# Antibody Fv designs against an Lrp/AsnC family transcriptional regulator

An arginine near the start of a helix marks this site on an Lrp/AsnC family transcriptional regulator. The binder's light chain (LC) gathers around it and the preceding loop, while the heavy chain (HC) covers the neighbouring hydrophobic face. Every structure and outcome here is computed, and none is measured.

Target: MVNGYILVKTSAGTALRVLGEIKKIEQVTKACAVAGLYDIIVEFSVERVEDTAKLIVDKIHAIEGVTDTQTFICVSS

Starting design: VH: QVQLVQSGAEVRKPGASVKVSCKASGDSFSNYIISWVRQAPGQGLEWMGSILPIYGMTAYAQKFQGRVTITADESTSTAYMELSSLRSEDTAIYYCARDSDPGAGFDSWGKGTLVTVSS VL: DIQMTQSPSTLSASIGDRVTITCRASEGISKRLAWYQQKPGKAPKLLIYKASNLQSGAPSRFSGSGSGTDFTLTISSLQPDDFATYYCQQDYKDSATFGGGTKLEIK

Here is the predicted structure of the unmutated complex.
């Protein structure tokens, strides 16, 4: 299992809905709303890094209201 | 099937507070957005606020900001809406509703709780 | 908050008529628009979600269309059970605002 984090920026006033849609993604283990430059921090776990991590990012970008993401892959546990 | 069971009718004086409950039965509670919508006699539907219980995240209508507090208790599958500083204009039926798939509308509604504010 | 302007406020029609109700959003909401039916003394009932998807159990004579800011609800052949008040609602933003309603009355 490989762990990672995705920082998500949303359009104003969409964070609750976007968070609700993100929680439906199977590989997402935790998500929370945050204050700052980004609006949501997503934690995920995958068995294979390259293809599966990109699929999660693509699913998040498909959510209406998502304007930006940045992905961090844990290199050690 | 999800049923949303609301607490009974309430009567309050102006200046008081009221807290209405909404208990979900059937499906998982924490993963669904619960929203509060009111309707004054002869008037339209008015969204008050929403909560996603698993993360405790809320959103409130600007009109009610500072007067409404929405909470949830995951252990009892119950959402609450508290409205403070009541006025006669707050006399309405208060509904809870669930959005089973975010952005797919409110597909389950409680029967409503009548709150009457009178002196 | 996004303002939802619904028209007409009251509509008189006869059984068998084709009925169209419109809803306009103050800013773009993509297809994140729902339609509800409400009868006196009852909670609203979801008819259409995501602008054009018919809710399970809703009659097929109901259809929805639109994207962006302009939306319509259509009843292809009005039945006695359809006399009610109809509301549109945006669910693009967390502030899930409703239109003012359209009361559909028998002519």
């Amino acid at each position: 299992m490989v762990n990672g984090y995705i920082l998500v920026k949303t359009s104003a006033g969409t964070a609750l809905r976007v968070l609700g849609e993100i929680k439906k993604i199977e590989q997402v283990t935790k998500a929370c709303a945050v204050a700052g430059l980004y609006d949501i921090i997503v934690e995920f776990s995958v068995e294979r890094v390259e293809d599966t991590a990109k699929l999660i990012v693509d699913k998040i970008h498909a959510i209406e209201g998502v304007t930006d993401t940045q992905t961090f892959i844990c290199v050690s546990s | 099937q999800v049923q949303l069971v609301q607490s009974g009718a309430e009567v309050r004086k102006p200046g008081a507070s009221v807290k209405v409950s909404c208990k979900a039965s059937g499906d998982s509670f924490s993963n669904y957005i619960i929203s509060w919508v009111r309707q004054a006699p002869g008037q339209g539907l008015e969204w008050m606020g929403s909560i996603l219980p698993i993360y405790g995240m809320t959103a409130y209508a600007q009109k009610f900001q500072g007067r409404v507090t929405i909470t949830a208790d995951e252990s009892t599958s119950t959402a609450y809406m508290e409205l403070s500083s009541l006025r006669s204009e707050d006399t309405a039926i208060y509904y809870c509703a669930r959005d089973s798939d975010p952005g797919a509308g409110f597909d389950s509604w409680g029967k409503g709780t009548l709150v009457t504010v009178s002196s | 908050d996004i303002q939802m302007t619904q028209s007409p406020s009251t509509l008189s029609a006869s059984i068998g008529d084709r009925v169209t109700i419109t809803c306009r959003a103050s800013e773009g909401i993509s297809k994140r628009l729902a339609w509800y039916q409400q009868k006196p003394g009852k909670a609203p009932k979801l008819l259409i979600y995501k602008a054009s998807n018919l809710q399970s159990g809703a009659p097929s004579r109901f259809s929805g269309s639109g994207s962006g800011t302009d939306f319509t609800l259509t009843i292809s052949s009005l039945q006695p059970d359809d006399f009610a008040t109809y509301y549109c609602q945006q669910d693009y933003k967390d502030s899930a605002t409703f239109g003012g309603g359209t009361k559909l009355e028998i002519k």

Binder residues carry HC or LC, and unprefixed residues belong to the target. Numbering runs sequentially along each chain, without an antibody scheme. Each candidate is built on and compared with the reference, the best design so far.

## Candidate 1: LC R32L

LC R32 forms salt bridges with E21 and E64 and lies against the like-charged R17. According to the structural model, leucine leaves binding about the same, and the reference stays. LC L32 rests on R17 and E64, and LC Y92 gains contact with G65. Relief of charge repulsion may offset the lost salt bridges.

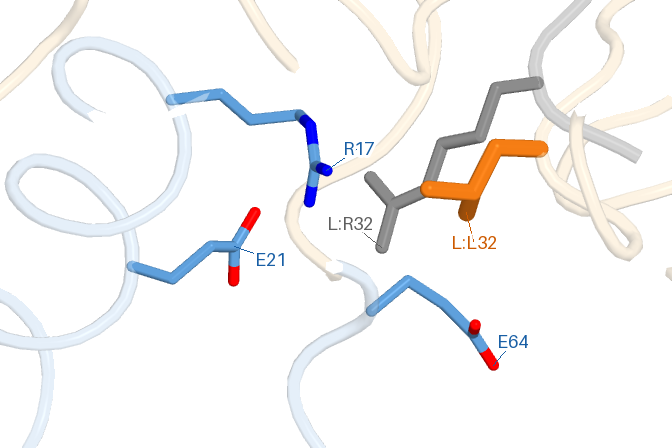
LC R32L, with the old side chain in gray, the new one in orange, and target R17, E21 and E64 in blue. Dashes in these pictures mark polar contacts in a single prediction; the text goes by what most predictions agree on, which may be fewer bonds.

## Candidate 2: LC S30K/D94H

LC S30 hydrogen-bonds to E64. LC D94 nestles against G13, T14 and L16 and hydrogen-bonds to the backbone of G13, A15, L16 and R17. Under these edits, predicted affinity falls sharply, and they are dropped. No reliable pose emerges. Aspartate suits the exposed backbone amides at a helix's start, so losing this cap is a plausible cause, although LC S30K may contribute.

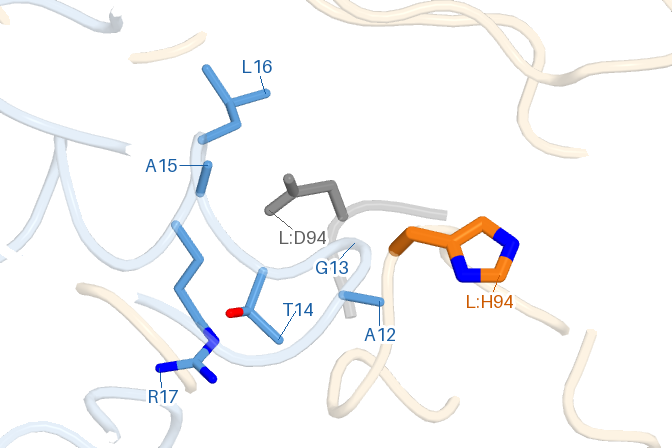
LC D94H overlaid on the reference pose, beside target A12 through R17.

## Candidate 3: HC M57L/D101L and LC R32F

HC M57 sits against A15, L16 and A33, HC D101 grazes K24, and LC R32 pairs with E21 and E64. This binder is a weaker predicted hit than the reference and is set aside. Its placement is uncertain. Branched leucine may fit the hydrophobic patch less well than flexible methionine, but the edits cannot be separated.

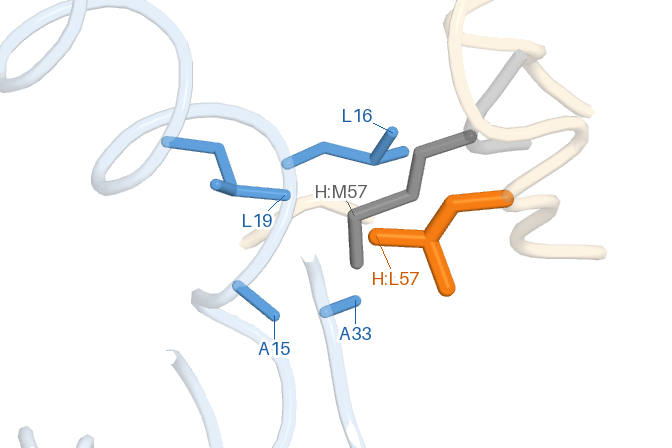
HC M57L with target A15, L16, L19 and A33.

## Candidate 4: LC R32M/D94Y

These edits replace the arginine bridging E21 and E64 and the aspartate capping the helix. The model predicts a large decrease in binding, so the reference stands. The new contacts cannot be assigned with confidence. Since LC R32L alone is tolerated, suspicion falls on LC D94Y, whose ring probably cannot reproduce the cap.

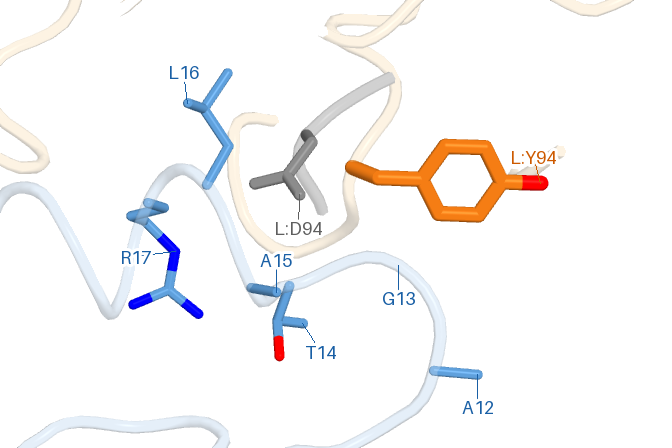
LC D94Y overlaid on the reference pose, beside target A12 through R17.

## Candidate 5: HC N31D and LC D91Y

HC N31 lies just within reach of K23, and LC D91 hydrogen-bonds to R17 through its own backbone. Under this pair, computed affinity hardly moves, and neither edit is kept. HC D31 only brushes K23 and K24, LC Y91 retains the bond to R17, and LC S30 settles against E64. The largely unchanged bonding may explain the tie.

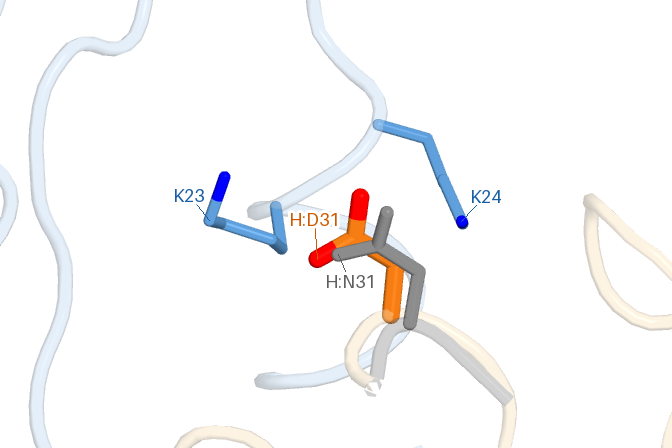
HC N31D near target K23 and K24.

## Candidate 6: HC N31I/G103Q and LC R32K

HC N31 and HC G103 make glancing contact with K23 and R17 respectively, while LC R32 lies among R17, E21 and E64. The result is a weaker predicted hit, and the reference remains. The model gives no dependable arrangement. Glutamine might crowd R17, or lysine might bridge the glutamates less well, but the cause is unresolved.

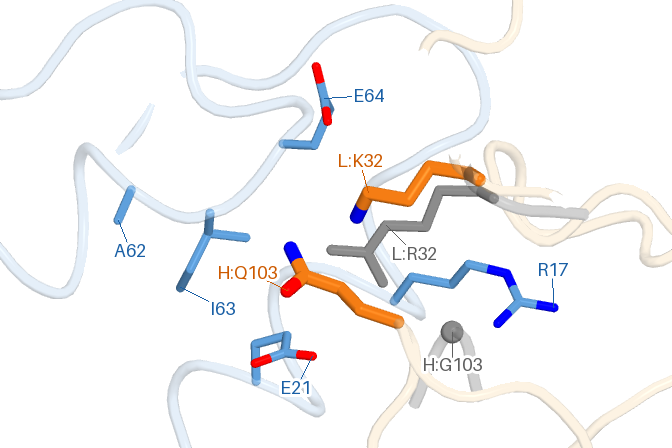
LC R32K and HC G103Q among target R17, E21 and E64.

## Candidate 7: LC D91S

The contact at stake is the hydrogen bond from the LC D91 backbone to R17. According to the model, serine increases binding, and this candidate becomes the reference. LC S91 only skims R17, LC R32 no longer packs against E64, and LC K93 loses its hydrogen bond to the A12 backbone. These contacts do not explain the gain.

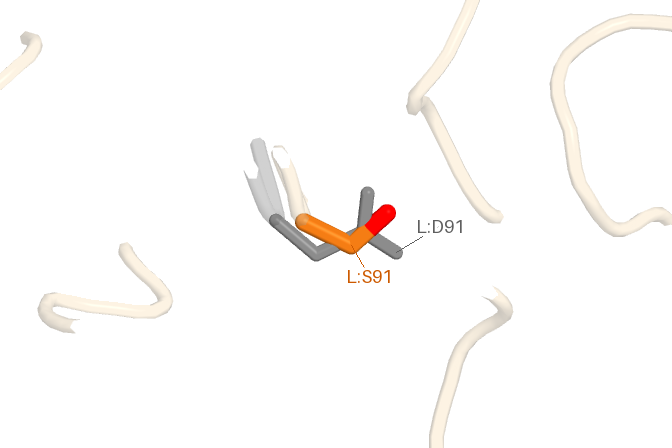
LC D91S, with no target residue close enough to be drawn.

## Candidate 8: HC N31D/I54F

Both positions face K23, which HC N31 grazes and HC I54 packs against. Under these edits, predicted affinity moves upward, and both enter the reference. HC D31 forms a salt bridge with K23, while HC F54 has no consistent target contact. Charge pairing is a plausible reason, but HC N31D brings no evident gain in candidate 5, and neither edit is tested alone.

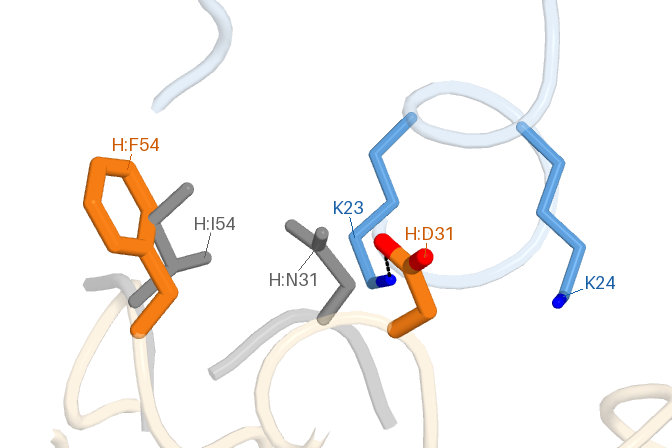
HC N31D/I54F beside target K23 and K24.

## Candidate 9: HC Y32H/D101Y and LC R32L

HC Y32 brushes K24, HC D101 has no stable target partner, and LC R32 bridges E21 and E64 beside R17. This binder is predicted to be a comparable hit to the reference and is not adopted. HC Y101 lies against E21 and K24 and hydrogen-bonds to E21. HC H32 stays marginal, and the HC D31 salt bridge shifts from K23 to K24. Losing the LC R32 salt bridges and the HC S100 backbone bond to K24 may cancel any gain.

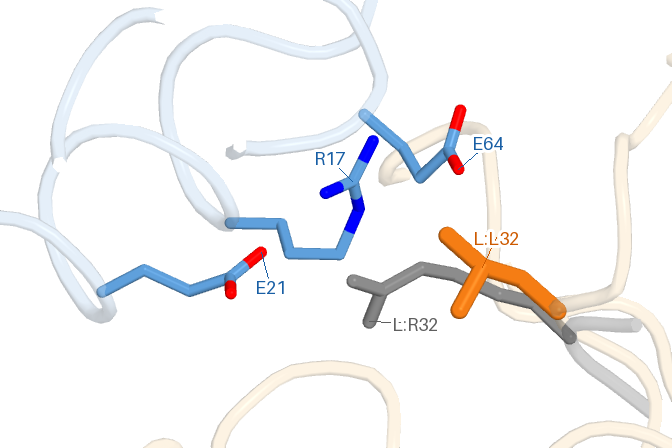
LC R32L with target R17, E21 and E64.

## Candidate 10: HC L52R/T58N

HC L52 rests on L19 and K23, and HC T58 lightly touches L16. In the model, these edits decrease binding, and both are discarded. HC R52 still meets L19, but the HC D31 salt bridge to K23 disappears, and HC P102 trades E21 for R17. An arginine probably sits poorly between a leucine and a lysine, though HC T58N may share the blame.

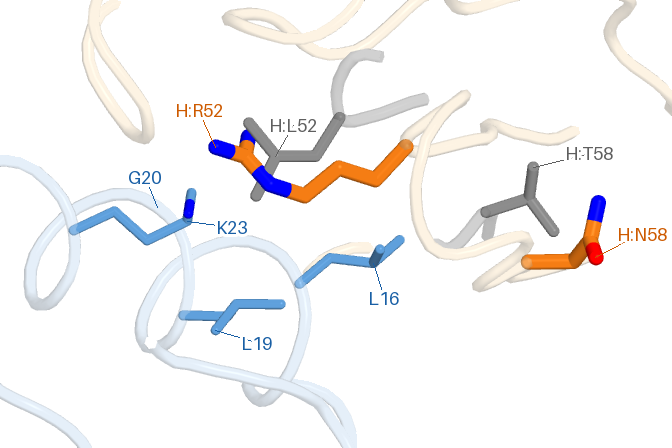
HC L52R/T58N with target L16, L19, G20 and K23.

## Candidate 11: HC Y32H

HC Y32 sits at the edge of the interface, just reaching K24. With histidine there, computed affinity stays about level, and the reference is unchanged. HC H32 makes the same faint contact, suggesting that neither ring contributes much in this setting.

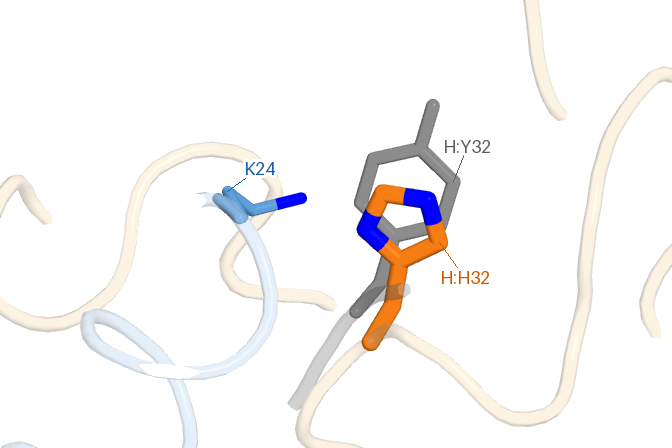
HC Y32H near target K24.

## Candidate 12: LC Y92I

LC Y92 lies against T14, and its backbone hydrogen-bonds to R17. The isoleucine variant is a far weaker predicted hit and is dropped. No trustworthy pose is found. A shorter, β-branched side chain probably cannot cover the same surface, and it may also disturb the backbone that holds R17.

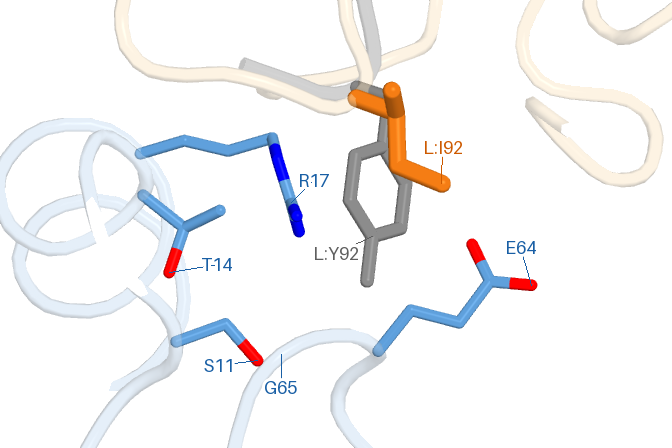
LC Y92I overlaid on the reference pose, with target S11, T14, R17, E64 and G65.

## Candidate 13: HC D101Y/D107G and LC S91W

Neither HC aspartate contacts the target consistently, and LC S91 only skims R17. According to the model, the combination increases binding, and it becomes the reference. HC Y101 lies along E21 and K24, LC W91 restores the backbone bond to R17, and HC G107 makes no lasting contact. The HC D31 bridge to K23, the HC S100 bond to K24 and LC Y92 packing on T14 are lost. Aromatic cover over the long E21 and K24 side chains may help, but no edit is isolated.

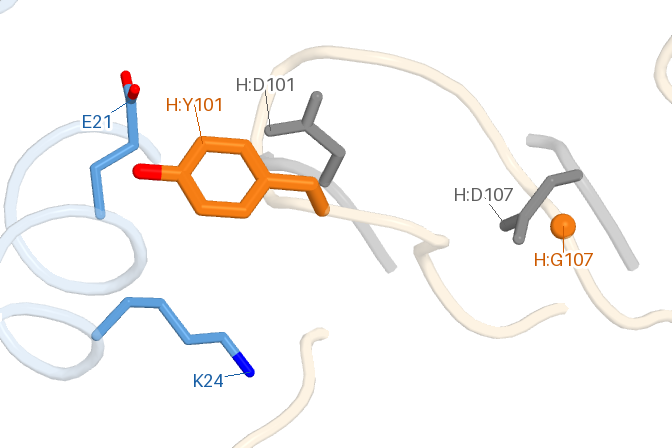
HC D101Y/D107G with target E21 and K24.

## Candidate 14: HC S50Q

HC S50 is a small residue in slight contact with L16. Under this edit, predicted affinity drops steeply, and the reference holds. The model cannot place the variant reliably. There may be too little room for a longer polar side chain beside this leucine.

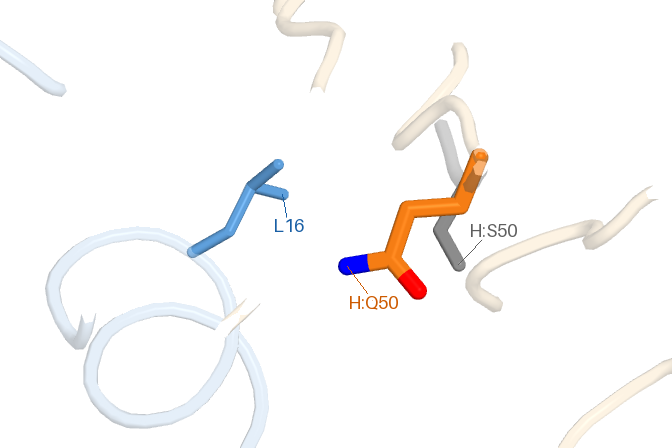
HC S50Q beside target L16.

## Candidate 15: HC Y32H/Y55A

HC Y32 grazes K24. HC Y55 leans on K23, A31 and C32 and hydrogen-bonds to the A31 backbone. This binder is a stronger predicted hit than the reference and replaces it. HC A55 scarcely reaches L19, but HC H32 hydrogen-bonds to K24, HC D31 forms a salt bridge there, and HC L52 gains L16 and G20. LC R32 stops packing against R17. Because HC Y32H alone is neutral on an earlier reference, removing the bulky HC Y55 may let the heavy chain settle along the helix, perhaps with the histidine's help.

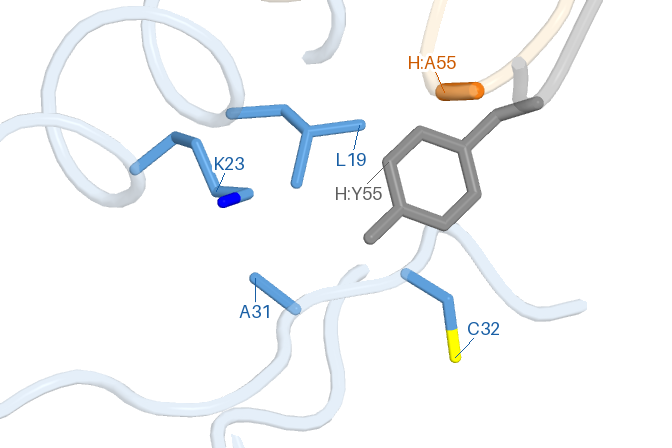
HC Y55A with target L19, K23, A31 and C32.

## What this target wants from a binder

Candidate 15 is the overall best, with far better predicted binding than the start and a confidently modelled interface. It carries HC N31D/Y32H/I54F/Y55A/D101Y/D107G and LC D91W.

Final design: VH: QVQLVQSGAEVRKPGASVKVSCKASGDSFSDHIISWVRQAPGQGLEWMGSILPFAGMTAYAQKFQGRVTITADESTSTAYMELSSLRSEDTAIYYCARDSYPGAGFGSWGKGTLVTVSS VL: DIQMTQSPSTLSASIGDRVTITCRASEGISKRLAWYQQKPGKAPKLLIYKASNLQSGAPSRFSGSGSGTDFTLTISSLQPDDFATYYCQQWYKDSATFGGGTKLEIK

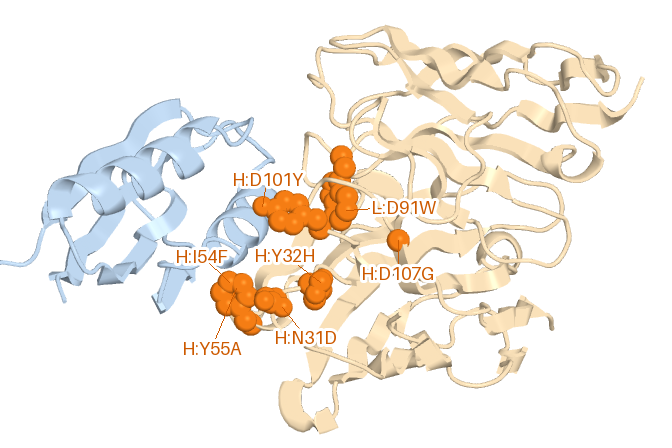
The final complex, with the target in pale blue, the binder in pale orange, and side chains that differ from the start as orange spheres.

At the start of the helix, the predictions favor a capping aspartate at LC 94 and a tyrosine at LC 92 against T14 and E64. R17 is held by the backbones of LC 91 and LC 92, and LC 91 accepts both small and aromatic side chains. LC R32 pairs with E21 and E64, although leucine serves about as well.

Along the helix, they favor hydrophobic cover from HC I33, HC L52, HC F54 and HC M57 around L16 and L19. HC Y101 and HC P102 lie over E21 and K24, while acidic HC D31 and polar HC H32 engage K24, in combination with a small residue at HC 55.

The clearest edits to avoid are LC Y92I and HC S50Q, each predicted to be very costly alone. Rings at LC 94 and arginine at HC 52 also look unfavorable, though that evidence comes only from combined edits.